Reshaping a minibinder against the Gustavus SPRY domain

The target is the B30.2/SPRY domain of Gustavus, a protein from Drosophila melanogaster. Its binding site is built mostly from loops, which present a tryptophan, an arginine and several stretches of accessible backbone, with a histidine on an adjoining strand.

Target sequence: PARIDILLDMPPASRDLQLKHSWNSEDRSLNIFVKEDDKLTFHRHPVAQSTDCIRGKVGLTKGLHIWEIYWPTRQRGTHAVVGVCTADAPLHSVGYQSLVGSTEQSWGWDLGRNKLYHDSKNCAGVTYPAILKNDEAFLVPDKFLVALDMDEGTLSFIVDQQYLGIAFRGLRGKKLYPIVSAVWGHCEITMRYIGGLD

The binder is an 84-residue miniprotein that meets this site with two helices.

Starting sequence: GIDLTLEEAKEFYQNIKYNIEEFGEKFGDNPSKEVLKDFIMQLNFQKRYLKAALKTAIKKGDKAVANELEKAIKLIEEFKKKAQ

Predicted starting complex, target first:
């Protein structure tokens, strides 16, 4: 997609812009802390029987935005989900689940299951990337990009410089925040804002 | 294959150890069957990853990495045995 290519060819976001768009230490499950020595990274306490989320600081309403997620595969556990949400999406649940994407308030890519979830109690998960066949697994590497286009109302992912296609549509008119949900203890996930394009 | 550095393998071992210890601190000797089953599912997920990484380390002849991964697998197996 042309706008994604343009944004990725621009100078990367300054440190100040990365911090503006980083994890919100005031908008999180109590089992998550933003690291004092690395403000772009959160740490999850090893709480059993818990699914925990944190939102980014900035709710996005317009433009194309790209950020990088660094989430080591060994730190994902049974349910590791990356996506976007409204300010009202739940940030904690008892037990282990794909919490991002479980309600109408969030949209998520479950990295281990290769499934997209949105309002998952009412809507079946959708295989992503779409090319995957029944017995195929797509191994999501430790680092990848999330692309949110609030002008077109789409969410997409880029892995190893490969655009995986549109994951979700219909996002125009919302105010959406980056979010992850995690279940594994002592996992540390970094979000680095790459840039925006109007 | 899953190709870990020695530092990564040590971190993996320590991370699994911490998760087992925290489970024990929270639930002691009397977790419910559901709580225990769910935690064992988490450990089995990690064991599959450990075994894949161990296969790579053995193929490469990386004895230090293989040793760390075997220690981590052993922790999981010991926990599961005690839970029976």
């Amino acid at each position: 997609p042309a706008r994604i290519d343009i944004l990725l060819d621009m100078p990367p976001a300054s440190r100040d812009l990365q911090l503006k768009h980083s994890w919100n230490s005031e908008d999180r499950s109590l089992n998550i802390f933003v690291k004092e020595d690395d403000k772009l990274t959160f740490h999850r306490h090893p709480v059993a029987q818990s699914t925990d989320c944190i939102r980014g600081k900035v709710g996005l309403t317009k433009g194309l935005h790209i950020w990088e997620i660094y989430w080591p595969t060994r730190q994902r556990g049974t349910h590791a989900v990356v996506g976007v949400c409204t300010a009202d999406a739940p940030l904690h649940s008892v037990g282990y689940q794909s919490l991002v994407g479980s309600t109408e308030q969030s949209w998520g890519w479950d990295l281990g299951r290769n499934k997209l979830y949105h309002d998952s109690k009412n809507c079946a998960g959708v295989t992503y990337p779409a090319i995957l066949k029944n017995d195929e697994a797509f191994l999501v590497p430790d680092k990848f990009l999330v692309a949110l286009d609030m002008d077109e109302g789409t969410l997409s992912f880029i892995v190893d410089q490969q655009y995986l296609g549109i994951a979700f549509r219909g996002l125009r008119g919302k105010k959406l925040y980056p979010i992850v949900s995690a279940v594994w203890g002592h996992c540390e996930i970094t979000m680095r804002y790459i840039g925006g394009l109007d | 294959g899953i190709d870990l550095t020695l530092e990564e393998a040590k971190e993996f071992y320590q991370n699994i150890k911490y998760n087992i210890e925290e489970f024990g601190e929270k639930f002691g000797d009397n977790p419910s069957k559901e709580v225990l089953k769910d935690f064992i599912m988490q450990l089995n997920f990690q064991k599959r990853y450990l075994k894949a990484a161990l296969k790579t380390a053995i193929k490469k002849g990386d004895k230090a990495v293989a040793n760390e991964l075997e220690k981590a697998i052993k922790l999981i197996e010991e926990f599961k045995k005690k839970a029976q």

All structures and binding outcomes described here are computed, and none is measured.

At the start, the binder's first helix runs from target Arg74 past Trp184, Gly185 and His186 to the loop bearing Pro46 and Ala48. Its second helix runs back from target Gln49 over Tyr96, Thr78 and Gly77 to Arg74.

Round 1 changes valine 35 to serine and methionine 41 to glutamine, which by prediction probably makes no difference to binding. Both sit on the second helix. Ser35 rests against target Gln49 as valine does and adds a hydrogen bond through its own backbone, while either side chain at 41 only grazes target Thr78. These peripheral positions seem to tolerate polar residues. The starting design is kept.

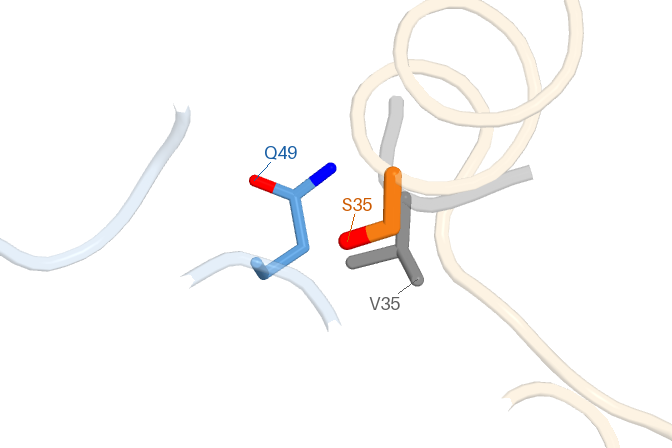
Valine 35 to serine beside target Gln49, with the old side chain in gray, the new one in orange and the target in blue. These views use one predicted model apiece and draw its polar contacts as dashes; only those that persist from model to model count as bonds in the text.

Round 2 changes glutamate 7 to aspartate and glutamate 22 to valine, both on the first helix. In silico, affinity declines relative to the start, and the variant cannot be placed reliably on the target. Binder Glu7 has no lasting target contact, whereas Glu22 lies against target Pro46. Aspartate and valine both favor helices less than glutamate does, so a less stable helix is one possible cause. Neither change is kept.

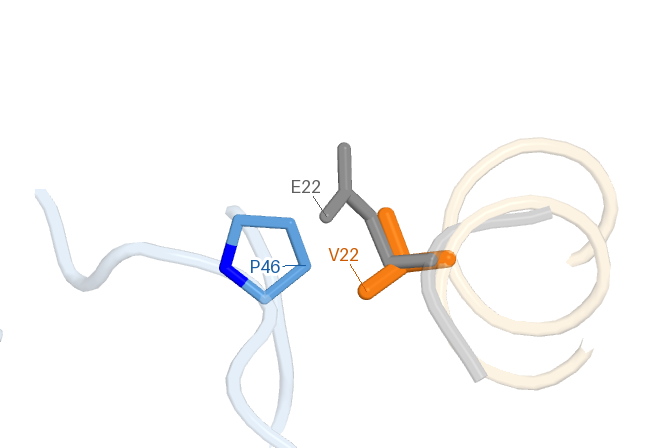
Glutamate 22 to valine beside target Pro46.

In round 3, were the binder to take on phenylalanine 12 to methionine and phenylalanine 45 to methionine, the expected result would be a large improvement in binding. The partners stay the same: target Arg74 for position 12, and target Gly77 and Thr78 for position 45. Binder Phe27 even loses its contact with target Ala48, so the contacts alone do not explain the gain. Flexible side chains may fit these loops more comfortably than rigid rings. Both changes carry forward.

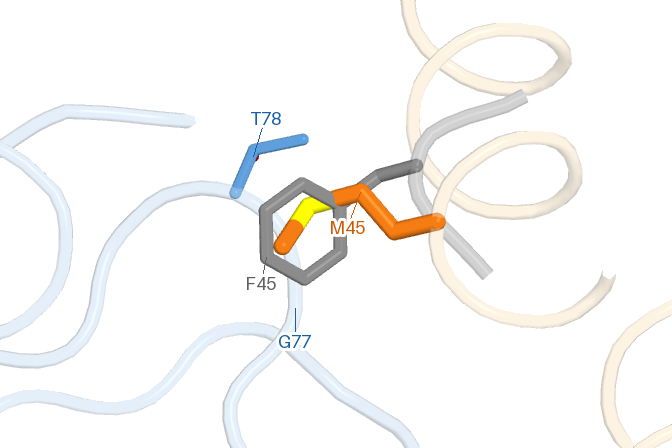
Phenylalanine 45 to methionine beside target Gly77 and Thr78.

Round 4 changes asparagine 15 to threonine and glutamine 42 to asparagine. According to the prediction, this makes the binder far worse at holding the target. Thr15 touches target Trp184 and His186 but lacks the hydrogen bonds that Asn15 makes to Trp184 and the Gly185 backbone. Binder Asn42 keeps the hydrogen bonds to target Thr78 but no longer meets Tyr96. Either loss may matter in this setting, and the pair is dropped.

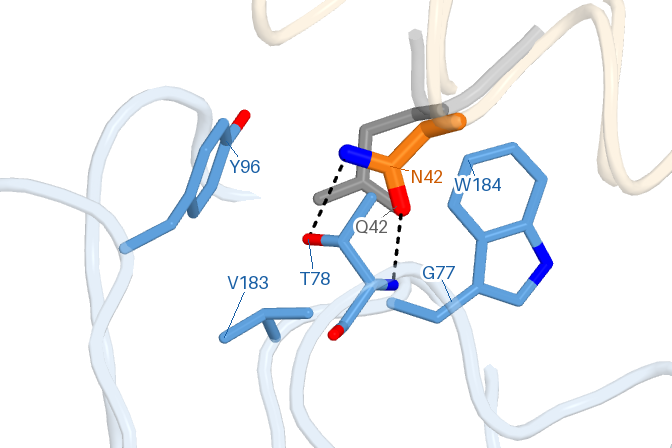
Glutamine 42 to asparagine among target Thr78, Tyr96 and Trp184.

In round 5, changing tyrosine 18 to threonine and asparagine 19 to leucine is predicted to hurt binding severely, and no dependable complex emerges. In the best design so far, Tyr18 leans on target His186, while Asn19 sits against target Trp184 and hydrogen bonds to the Gly185 backbone. A leucine side chain cannot make that bond, a plausible cause, though removing the ring at 18 may contribute. Both changes are discarded.

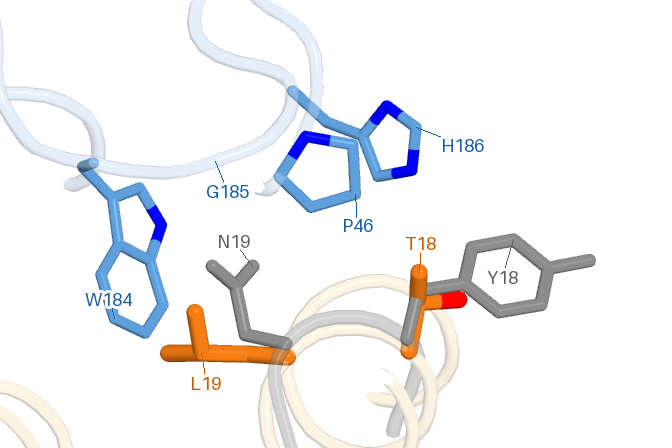
Asparagine 19 to leucine and tyrosine 18 to threonine, overlaid on the earlier design's pose, near target Pro46, Trp184, Gly185 and His186.

Round 6 changes phenylalanine 27 to isoleucine and methionine 41 to histidine, which probably impairs binding, by a wide predicted margin. Ile27 touches target Ala48 where Phe27 touches Gln49, and binder His41 settles against target Thr78. Elsewhere, binder Lys26 loses its hydrogen bond to the target Ala48 backbone, and binder Met45 leaves target Gly77. The new contacts may come at their neighbors' expense. The round 3 design stands.

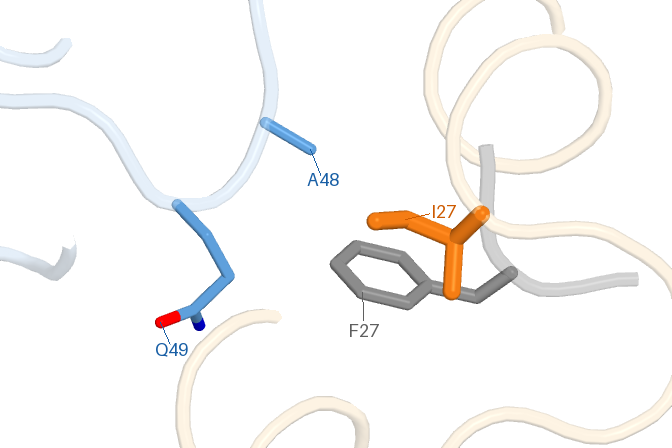
Phenylalanine 27 to isoleucine beside target Ala48 and Gln49.

Round 7 changes glutamate 22 to aspartate and glutamine 42 to aspartate. In silico, affinity falls far below that of the best design so far, leaving the binding arrangement uncertain. Before the changes, Glu22 touches target Pro46, and Gln42 hydrogen bonds to target Thr78 while nestling against Tyr96 and Trp184. Placing a short, charged, poor helix former in each helix may be too disruptive, but the two effects cannot be separated. Neither change is kept.

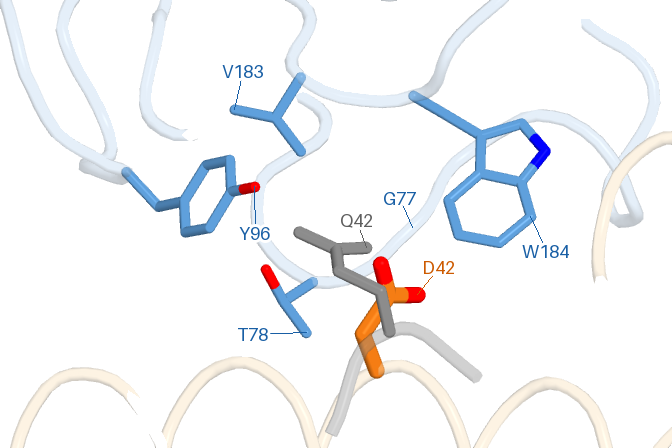
Glutamine 42 to aspartate among target Thr78, Tyr96 and Trp184.

In round 8, were the binder to adopt asparagine 15 to phenylalanine and glutamate 22 to phenylalanine, the computed result would be a large loss of binding. The variant finds no convincing position on the target. A phenyl ring cannot reproduce the hydrogen bonds from Asn15 to target Trp184 and Gly185, and the added bulk may crowd either that loop or, at position 22, target Pro46. The pair is set aside.

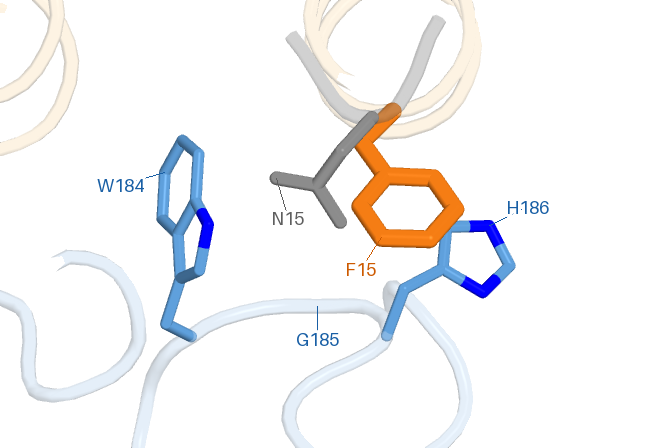
Asparagine 15 to phenylalanine beside target Trp184, Gly185 and His186.

Round 9 changes lysine 26 to methionine and glutamine 42 to tyrosine. According to the prediction, the binder becomes much worse at holding the target, and its contacts cannot be assigned. Methionine lacks the amino group that lets Lys26 bond to the target Ala48 backbone, and tyrosine may be too large for the space among target Thr78, Tyr96 and Trp184. Both changes are dropped.

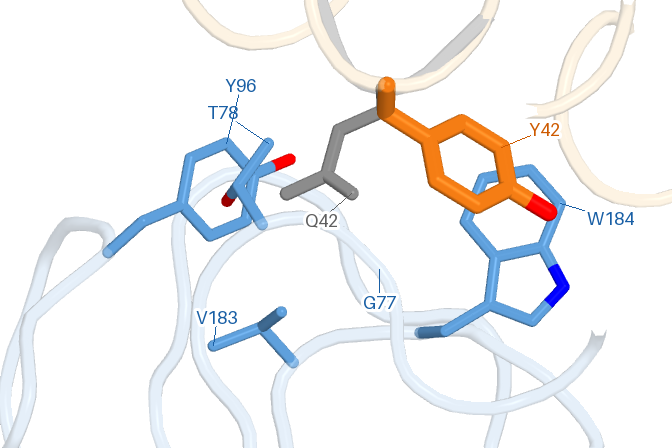
Glutamine 42 to tyrosine, overlaid on the earlier design's pose, among target Thr78, Tyr96 and Trp184.

In round 10, changing asparagine 15 to serine and methionine 41 to glutamine is about neutral for predicted binding. Ser15 gives up close packing with target Trp184 but preserves the hydrogen bonds to it and to the Gly185 backbone. Binder Gln41, like methionine, only brushes target Thr78. A small hydroxyl apparently can stand in for the amide at 15. The round 3 design remains the best design so far.

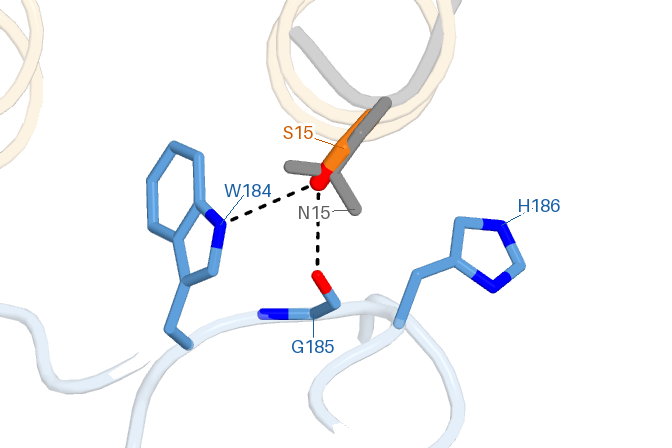
Asparagine 15 to serine beside target Trp184, Gly185 and His186.

Round 11 changes asparagine 19 to threonine and glutamine 42 to aspartate, which, as modelled, probably impairs binding greatly. No trustworthy structure of the complex results. Threonine branches close to the helix and may fail to reach the target Gly185 backbone as Asn19 does, although the new charge facing target Thr78 could also play a part. Neither change carries forward.

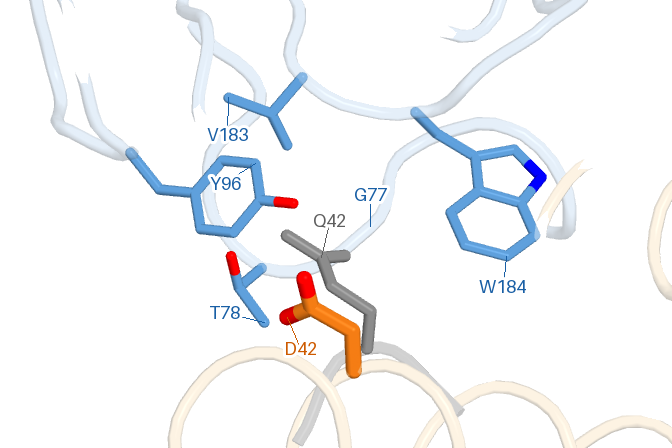
Glutamine 42 to aspartate, overlaid on the earlier design's pose, among target Thr78, Tyr96 and Trp184.

Round 12 changes lysine 26 to serine and tyrosine 49 to glutamine. In silico, affinity drops sharply relative to the best design so far. Ser26 loses the bond to the target Ala48 backbone, and binder Gln49 only skims target Thr73 and Arg74, where tyrosine rests closely. Binder Phe27 regains contact with target Ala48, but this seems too little to offset loosening at both ends of the interface. The pair is discarded.

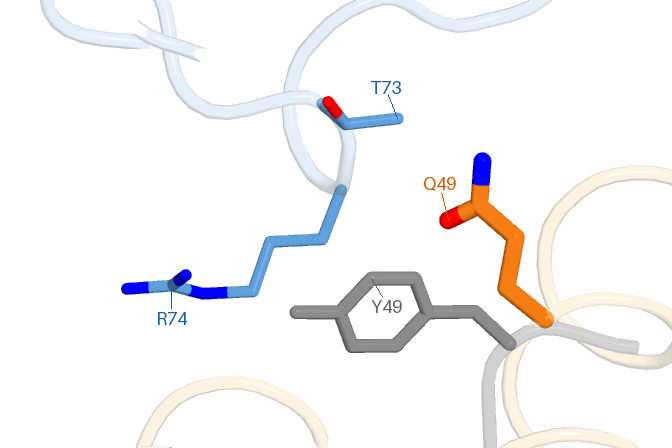
Tyrosine 49 to glutamine beside target Thr73 and Arg74.

In round 13, were the binder to take on methionine 45 to leucine and tyrosine 49 to isoleucine, the predicted result would be improved binding. Leu45 keeps target Gly77 but leaves Thr78, and Ile49 keeps target Arg74 but leaves Thr73. Binder Asn15 also loses its packing and hydrogen bonds at target Trp184 and Gly185. These losses do not explain the gain; perhaps compact hydrophobic side chains seat the second helix better. Both changes carry forward.

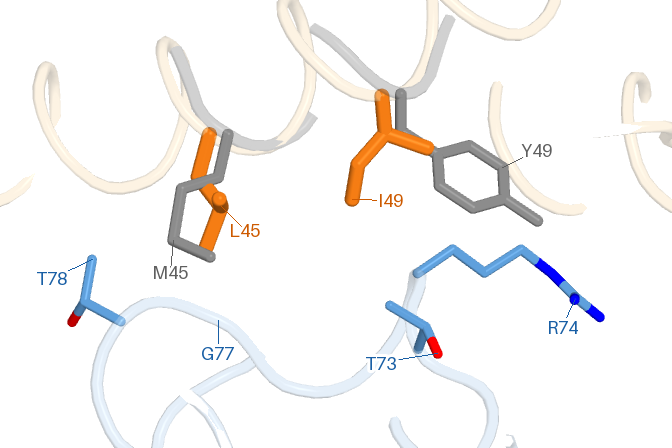
Methionine 45 to leucine and tyrosine 49 to isoleucine beside target Thr73, Arg74, Gly77 and Thr78.

Round 14 changes tyrosine 18 to aspartate and glutamate 22 to alanine. According to the prediction, the binder becomes better at holding the target. Asp18 stays against target His186 and adds a hydrogen bond, a natural pairing of carboxylate and imidazole. Ala22 retains target Pro46 but gives up the Val47 contact and Ala48 backbone bond that Glu22 makes in the round 13 design, while binder Lys26 gains packing against Ala48. The new bond, alanine's small size and preference for helices, or both may be responsible. Both changes are kept.

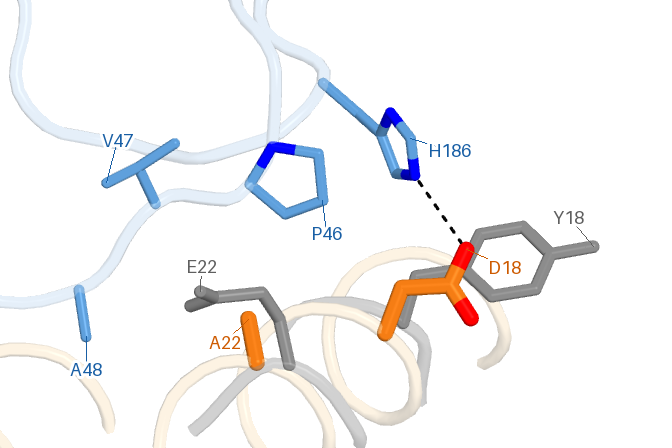
Glutamate 22 to alanine and tyrosine 18 to aspartate near target Pro46, Val47, Ala48 and His186.

In round 15, changing glutamine 42 to aspartate and glycine 61 to aspartate is roughly neutral for computed binding. Asp42 preserves glutamine's contacts and adds a hydrogen bond to target Tyr96, and binder Asp38 gains one to target Gln49. Position 61, in a binder loop, makes no lasting target contact. Aspartate is thus tolerated at 42 here, suggesting that the losses in rounds 7 and 11 depend on the accompanying changes or the earlier background. The round 14 design stands.

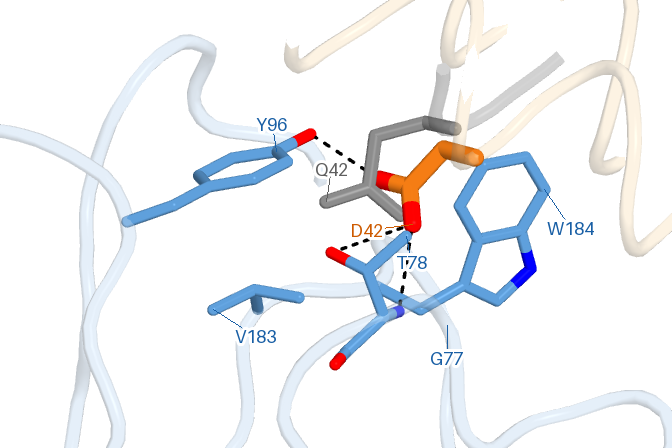
Glutamine 42 to aspartate beside target Thr78, Tyr96 and Trp184.

Round 16 changes isoleucine 16 to phenylalanine and phenylalanine 39 to valine, which by prediction probably impairs binding severely. Phe16 touches target Trp184 as isoleucine does, and position 39 stays at the fringe, near target Tyr96. Binder Asn15 recovers its hydrogen bonds, but binder Glu8 and Glu11 lose their salt bridges to target Arg74. Redistributing bulk between the helices may shift the first one away from that arginine. The pair is dropped.

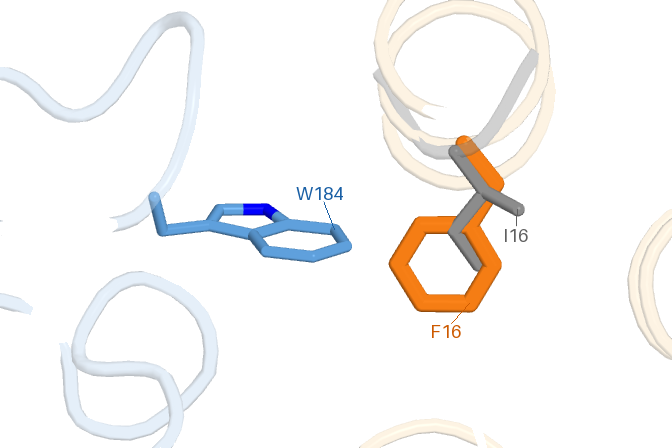
Isoleucine 16 to phenylalanine beside target Trp184.

The best design overall is that of round 14, predicted to bind far better than the start. It differs from the start by Met12, Asp18, Ala22, Leu45 and Ile49.

Final sequence: GIDLTLEEAKEMYQNIKDNIEAFGEKFGDNPSKEVLKDFIMQLNLQKRILKAALKTAIKKGDKAVANELEKAIKLIEEFKKKAQ

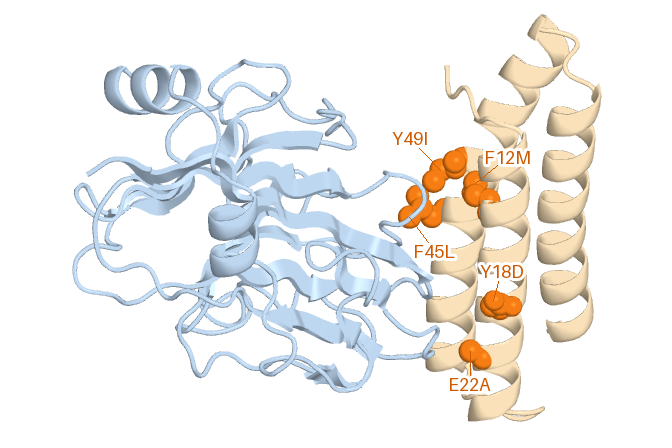
The whole final complex, with the target in pale blue, the binder in pale orange and the side chains that differ from the start as orange spheres.

The predictions favor a binder that answers this target's loop backbone with polar side chains. Binder Asn19, Lys26, Gln42 and Gln46 hydrogen bond to the backbone of target Gly185, Ala48, Thr78 and Arg74, respectively, while binder Ile16, Asn19, Gln42 and Gln46 surround target Trp184. Target Arg74 is held by acidic residues at binder positions 8 and 11 and nonaromatic hydrophobic ones at 12 and 49. The predictions also favor leucine or methionine at 45 over target Gly77, aspartate at 18 beside target His186, and alanine at 22 against target Pro46. Serine at 15 or 35, glutamine at 41 and, in the final background, aspartate at 42 appear tolerable.

Because the changes come in pairs, these preferences remain inferences, as do the warnings. The predictions disfavor introducing aromatic rings at binder positions 15, 16, 22 or 42, putting poor helix formers at 22, replacing Asn19 or Lys26, and repacking the helices in ways that cost the salt bridges to target Arg74.